# Design review: a minibinder against ThiS

The binder covered a patch of strands and neighbouring loops, plus one helical residue, on the thiamine biosynthesis protein ThiS from Gammaproteobacteria. Much of this surface was nonpolar, with alanines, valines and a phenylalanine among a few charged side chains.

Target sequence: MHIILNDEQHPLTEGTTLAQLLTELEQDKPGVAVALNREVVARSQWAEQQLAHNDNITLFHAIAGG

Starting binder, 91 residues: SNHLTEDELASDFAAFVIRILFRSAQAGKSPRQAARAVLRLVRQKYRHQKKVRSVRAVYDKRRDAIRIRIRLLHRTLIIVIPAARYRSVGQ

In silico complex, binder last:
């Protein structure tokens, strides 16, 4: 299956959770926010959030200045 | 509230800012209006948070981007959202 990650197709194994995706992308870190289909998903919910084919995922992160 | 670590504050801040930006874009607000909304709502949310030193949010016309900064006790966090990306989330 694939998802749409920041407007680009991204291949993904079926059964991958949002937390697993973010770990793979090295984005499981402070200051990352994730929208799934235009709804922000709280960090506490990432491990339980299953991903489906064509899910739209947008990542935002704060750049640490110090 | 005041029991959040700076790492937890960073994640809470990023999620809150992005939620405001999604709502603002879907309401048809300009990037400048969205920056003003972020500033007001973030300051209100963290008004009693002793680990938050300051908040700034502006529309940077030169870069055509929304820039948000939060200064914590030991780090500064900056979110930059290009206006094109902001407009695309409102579609």
């Amino acid at each position: 299956m694939h998802i749409i990650l920041n407007d680009e197709q991204h291949p993904l194994t079926e059964g991958t959770t949002l937390a697993q995706l973010l770990t793979e992308l090295e984005q499981d870190k402070p200051g990352v926010a994730v929208a799934l289909n235009r709804e922000v998903v709280a960090r506490s919910q990432w491990a339980e959030q299953q991903l489906a084919h064509n899910d739209n995922i947008t990542l935002f992160h704060a750049i640490a200045g110090g | 509230s005041n029991h959040l670590t700076e790492d937890e504050l960073a994640s809470d801040f990023a999620a809150f800012v992005i939620r405001i930006l999604f709502r603002s874009a879907q309401a048809g607000k300009s990037p400048r209006q969205a920056a003003r909304a972020v500033l007001r709502l973030v300051r209100q949310k963290y008004r009693h948070q002793k680990k938050v030193r300051s908040v700034r949010a502006v529309y940077d016309k030169r870069r055509d981007a929304i820039r948000i900064r939060i200064r914590l006790l030991h780090r500064t966090l900056i979110i930059v959202i290009p206006a094109a990306r902001y407009r695309s989330v409102g579609q």

The binder met the target through its first helix, third strand and third helix. Nothing was tested at the bench, so all structures and effects on binding are computed predictions. Residues belong to the binder unless marked as the target's.

## Design 1: F22->Y and I79->R

F22, in the first helix, lay against target A35, R38, V40 and F60, while I79, in the third strand, touched target A62. With both mutations introduced, predicted affinity fell. The binder could not be placed reliably. A hydroxyl or a charge may have been costly at these largely nonpolar contacts, but neither mutation was tested alone.

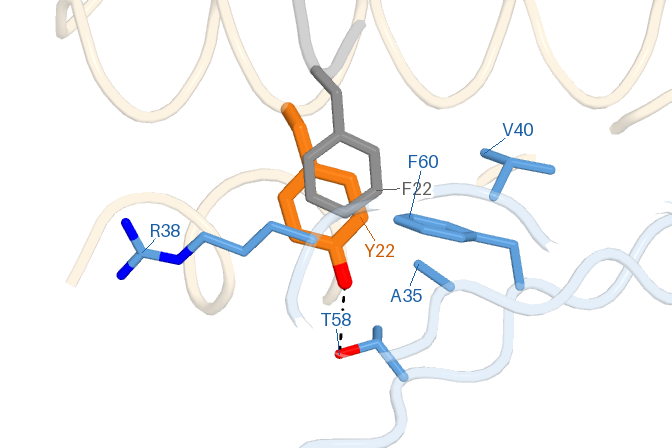
F22->Y is shown with the old side chain in gray, the new one in orange, and target A35, R38, V40, T58 and F60 in blue. Throughout, dashed lines are the polar contacts of just the one model drawn; some don't hold up in repeat predictions, and the text doesn't count them.

## Design 2: N2->D

N2 sat in a loop and made no lasting contact with the target. With aspartate there, the binder was predicted to bind as before. D2 also stayed clear of the interface, which probably explains why the added charge mattered little.

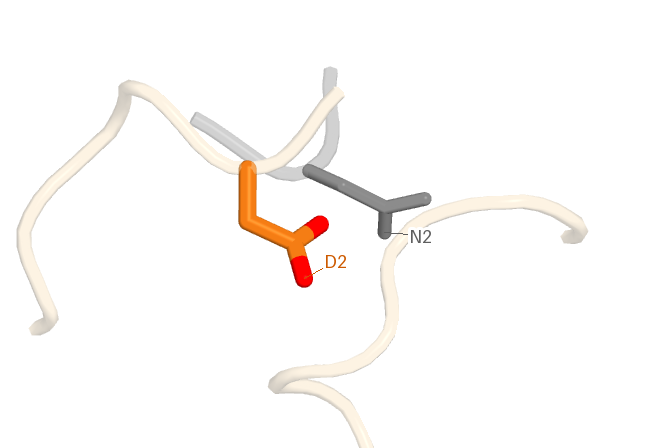
N2->D is shown with no target residue near enough to draw.

## Design 3: A15->Q

A15, in the first helix, only grazed target A33 and V40. Glutamine left the design an equally good binder in the prediction. Q15 rested on target A33 and A42 and hydrogen-bonded to the backbone of target R43. The cost of ordering a flexible polar side chain may have offset these contacts.

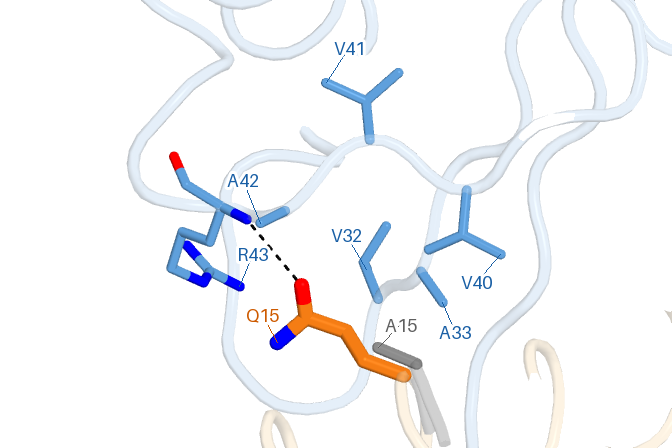
A15->Q is shown beside target A33, V40, A42 and R43.

## Design 4: Q91->H

Q91, the last residue of the chain, made a backbone hydrogen bond to target R38. With histidine in place, modelled binding was about the same as for the best design so far. H91 kept the bond, presumably because it did not depend on the side chain.

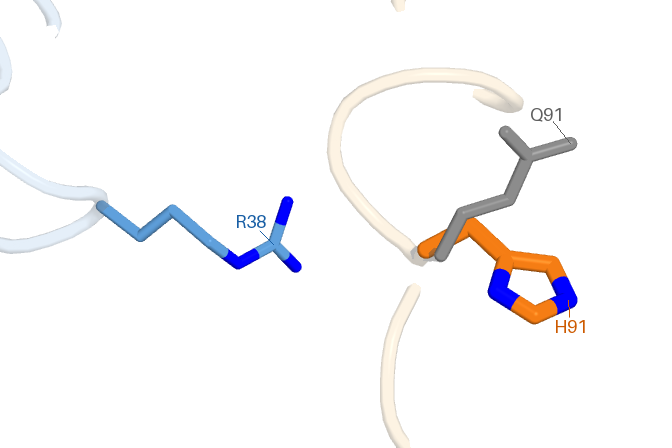
Q91->H is shown next to target R38.

## Design 5: A15->S

This mutation added a hydroxyl to the alanine that brushed target A33 and V40. It was predicted to be neutral for binding. S15 touched the same pair just as lightly, and was apparently small enough to leave the fit undisturbed.

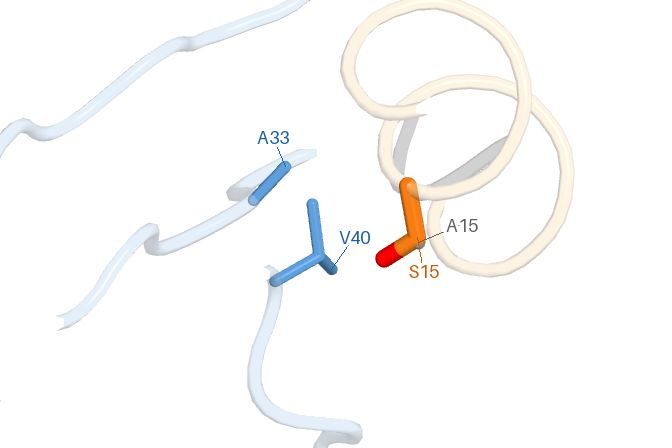
A15->S is shown with target A33 and V40.

## Design 6: A15->I

Isoleucine replaced the same alanine, close to target A33 and V40. The variant's computed affinity decreased, and no dependable bound structure emerged. Since glutamine had fitted, size alone was an unlikely cause. Isoleucine branches next to the backbone and may have crowded a gap that glutamine could bend out of.

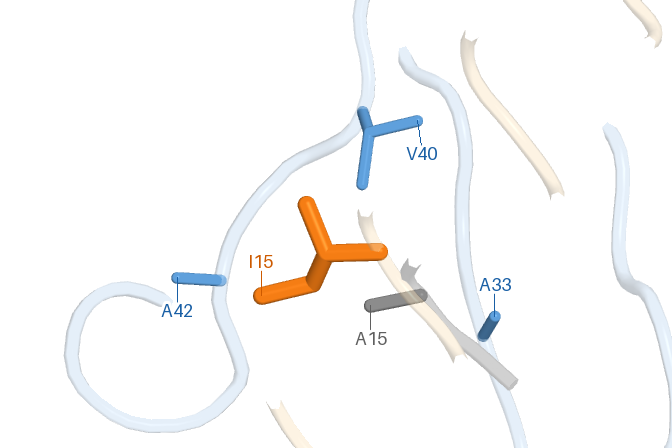
A15->I is shown near target A33, V40 and A42.

## Design 7: R19->P

R19, in the first helix, leaned on target V40. With proline introduced, predicted affinity fell, and the binder's position became uncertain. Proline lacks the amide hydrogen that helical hydrogen bonding needs, so it probably distorted the helix as well as removing the arginine's contact.

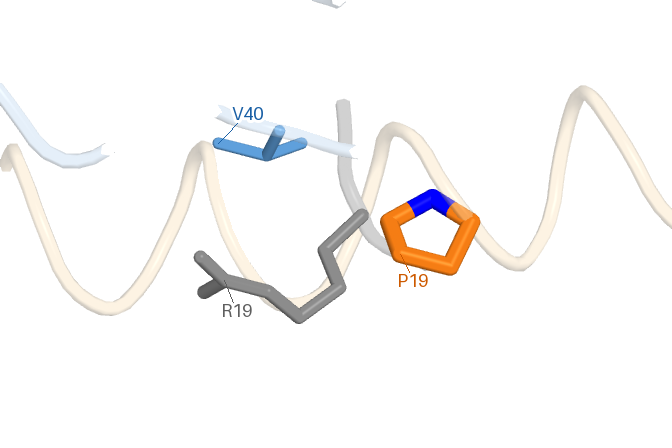
R19->P is shown beside target V40.

## Design 8: S11->L

S11, also in the first helix, hydrogen-bonded to target R43 and to the backbone of target G31. Carrying leucine, the binder was expected to bind less readily. The complex could not be modelled with confidence. Leucine's side chain can form neither bond, and it was probably too bulky for this polar spot.

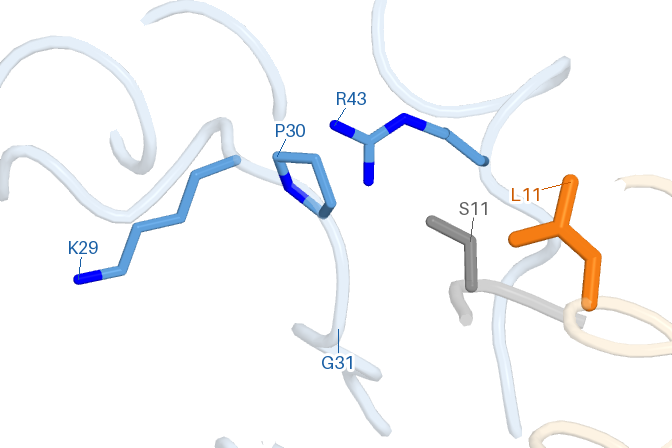
S11->L is shown with target K29, P30, G31 and R43.

## Design 9: F22->S and L77->P

F22 covered target A35, R38, V40 and F60, and L77, in the third strand, touched target A64. The pair left the design a weaker predicted binder, with no well-defined placement. Serine removed a large nonpolar surface and proline may have disrupted the strand, so either could have been responsible.

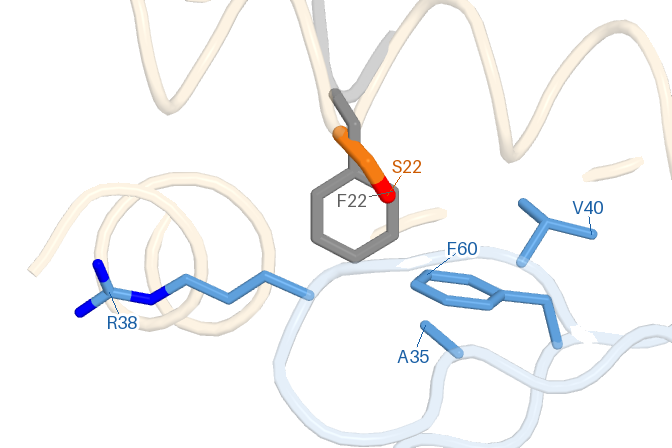
F22->S is shown against target A35, R38, V40 and F60.

## Design 10: D7->H and A14->Q

In the binder's first helix, D7 rested on target P30 and A14 on target G31. With both mutations in place, modelled binding was weaker than for the best design so far, which was still the starting sequence. The new contacts could not be trusted. Glutamine may have lacked room against the target loop, though the histidine could also have contributed.

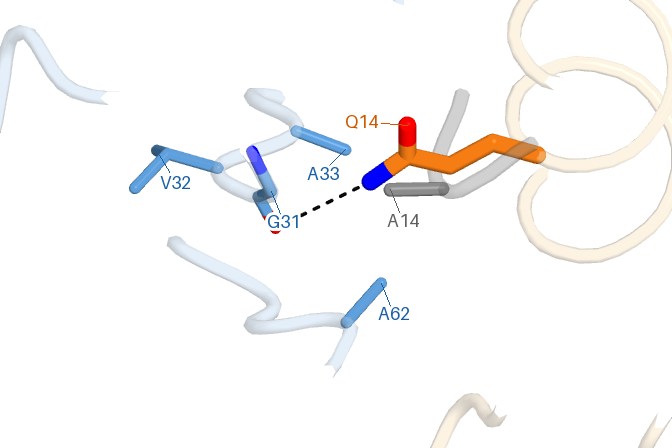
A14->Q is shown near target G31, V32, A33 and A62.

## Design 11: I18->L

I18, in the first helix, sat against target A33, V40 and F60. Leucine was predicted to help binding greatly, and the mutation was carried forward.

L18 kept those partners and also reached target V34 and A35. Elsewhere, F13 met target A62, S88 hydrogen-bonded to target D7, and F22 exchanged target F60 for target T58. Moving the branch one carbon outward probably let the side chain settle more closely onto the target's strands.

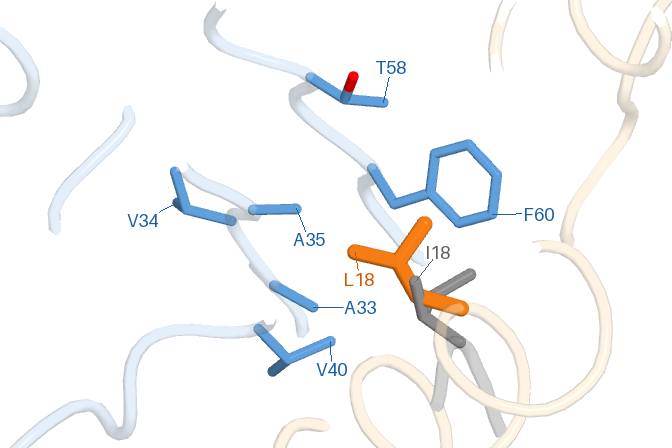
I18->L is shown among target A33, V34, A35, V40, T58 and F60.

## Design 12: I79->E

In the L18 design, glutamate replaced the strand isoleucine that touched target A62. Predicted affinity was maintained, and the mutation was not kept. E79 still lay on target A62, perhaps using its methylene groups while its charge stayed exposed to water.

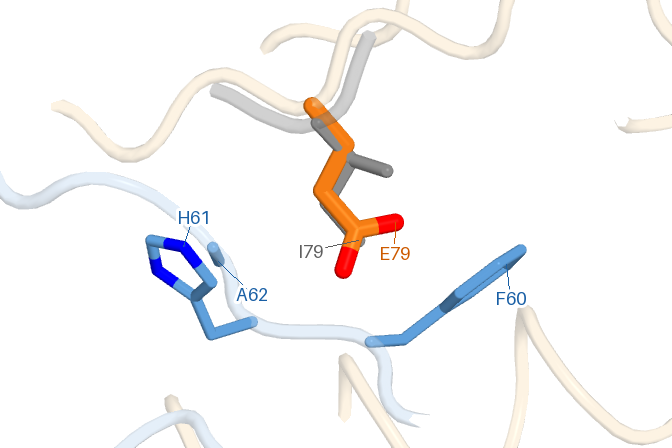
I79->E is shown with target F60, H61 and A62.

## Design 13: I81->M and V89->L

I81, in the third strand, contacted target F60, while V89, in the third helix, now only skimmed target R38. With both mutations introduced, computed affinity rose, and both joined L18 in the best design so far.

M81 stayed on target F60, and L89 made a backbone hydrogen bond to target R38. Flexible methionine may have suited the aromatic ring, or leucine, which favors helices more than valine does, may have steadied the backbone. Their contributions could not be separated.

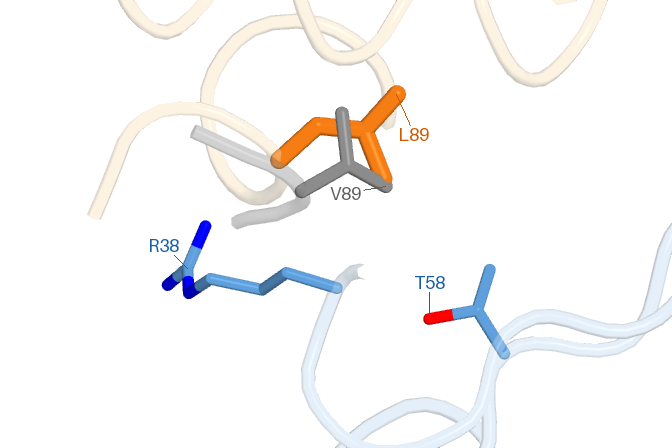
V89->L is shown beside target R38 and T58.

## Design 14: L18->Y

In the best design so far, L18 nestled against target A33, V34, V40 and F60. With tyrosine there, the binder was predicted to bind far less readily, so leucine stayed.

Y18 touched target A35, V40 and F60 but lost target A33 and V34. F22 also came away from target A35 and T58, and R85 lost a hydrogen bond to target N6. The larger, rigid ring probably wedged its neighbours off the surface.

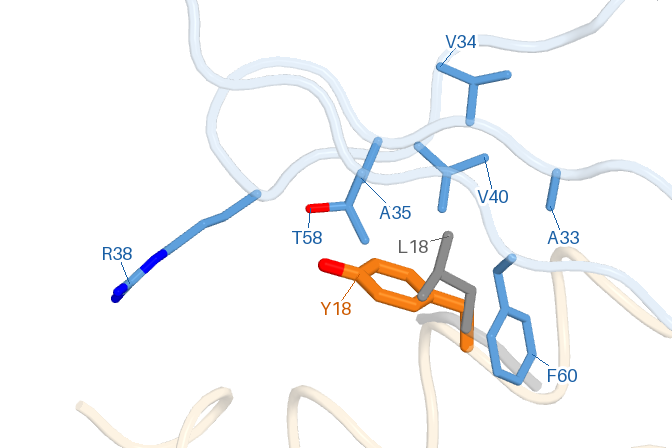
L18->Y is shown among target A33, V34, A35, V40, T58 and F60.

## Design 15: V17->L and T76->V

V17, in the first helix, touched target F60. T76, in the third strand, lay against target G65 and shared a backbone hydrogen bond with it. The mutations left an equally good predicted binder, and neither was kept.

L17 still touched target F60, and V76 retained the hydrogen bond. A14 gained contact with target F60 and L77 with target A64, while L21 left target F60 and positions 76 and 78 lost their packing against target G65. These shifts may have cancelled out.

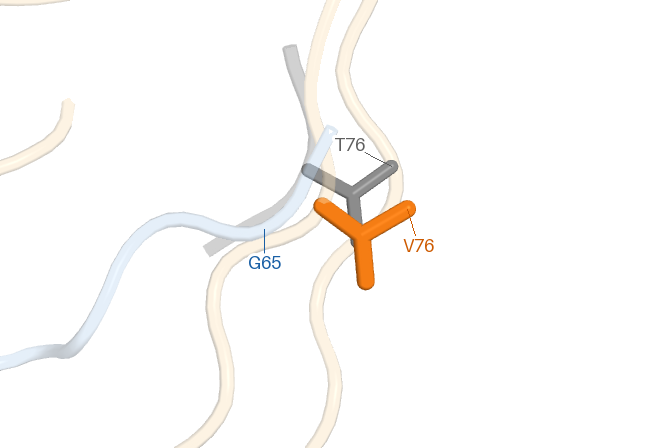
T76->V is shown next to target G65.

## Design 16: I79->F

At this stage, I79 touched target F60 and A62. With phenylalanine in place, modelled binding was far stronger than for the best design so far, and the mutation was kept.

F79 spanned target F60, H61 and A62, while L77 gained contact with target A62 and V80 with target I63. F13 left target A62, and target G65 lost both its hydrogen bond to T76 and its contact with I78. Broad aromatic packing probably outweighed these losses.

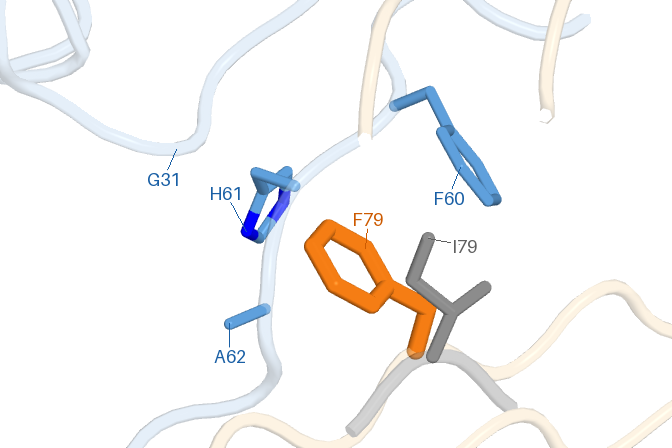
I79->F is shown with target G31, F60, H61 and A62.

## The overall best design

Design 16 ranked highest, combining I18->L, I79->F, I81->M and V89->L. It was predicted to bind far better than the start, and its interface was modelled with confidence.

Final sequence: SNHLTEDELASDFAAFVLRILFRSAQAGKSPRQAARAVLRLVRQKYRHQKKVRSVRAVYDKRRDAIRIRIRLLHRTLIFVMPAARYRSLGQ

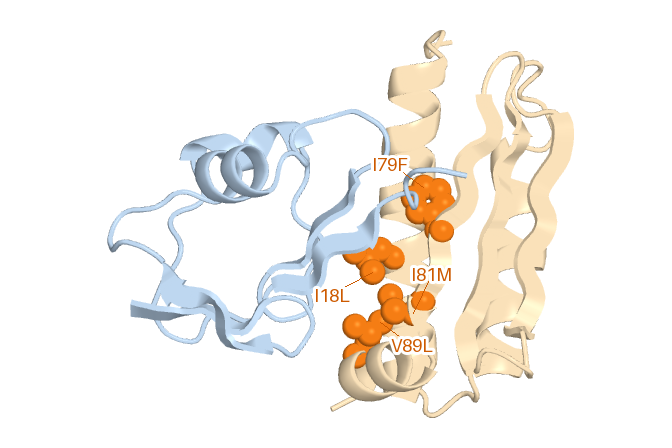
The whole final complex is shown with the target in pale blue, the binder in pale orange, and the side chains that differ from the start as orange spheres.

## What ThiS wants from a binder

The predictions favored closely fitted nonpolar packing around target F60. The clearest preferences were leucine at binder position 18, over target A33, V34, V40 and F60, and phenylalanine at 79, across target F60 to A62. V17, L21 and F22 completed this patch, and M81 and L89 were favored as a pair. Hydrogen bonds framed it: S11 to target G31 and R43, the I78 backbone to target I63, R85 to target N6 and L59, S88 to target D7, and the Q91 backbone to target R38.

The predictions disfavored tyrosine at 18, leucine at 11, isoleucine at 15 and proline at 19, which suggests keeping the first helix intact and matching each side chain to the room available. Replacing F22, enlarging A14 or putting proline at 77 also looked risky, though each was tried only alongside another mutation. The mutations near the chain ends, and serine or glutamine at 15, made little predicted difference.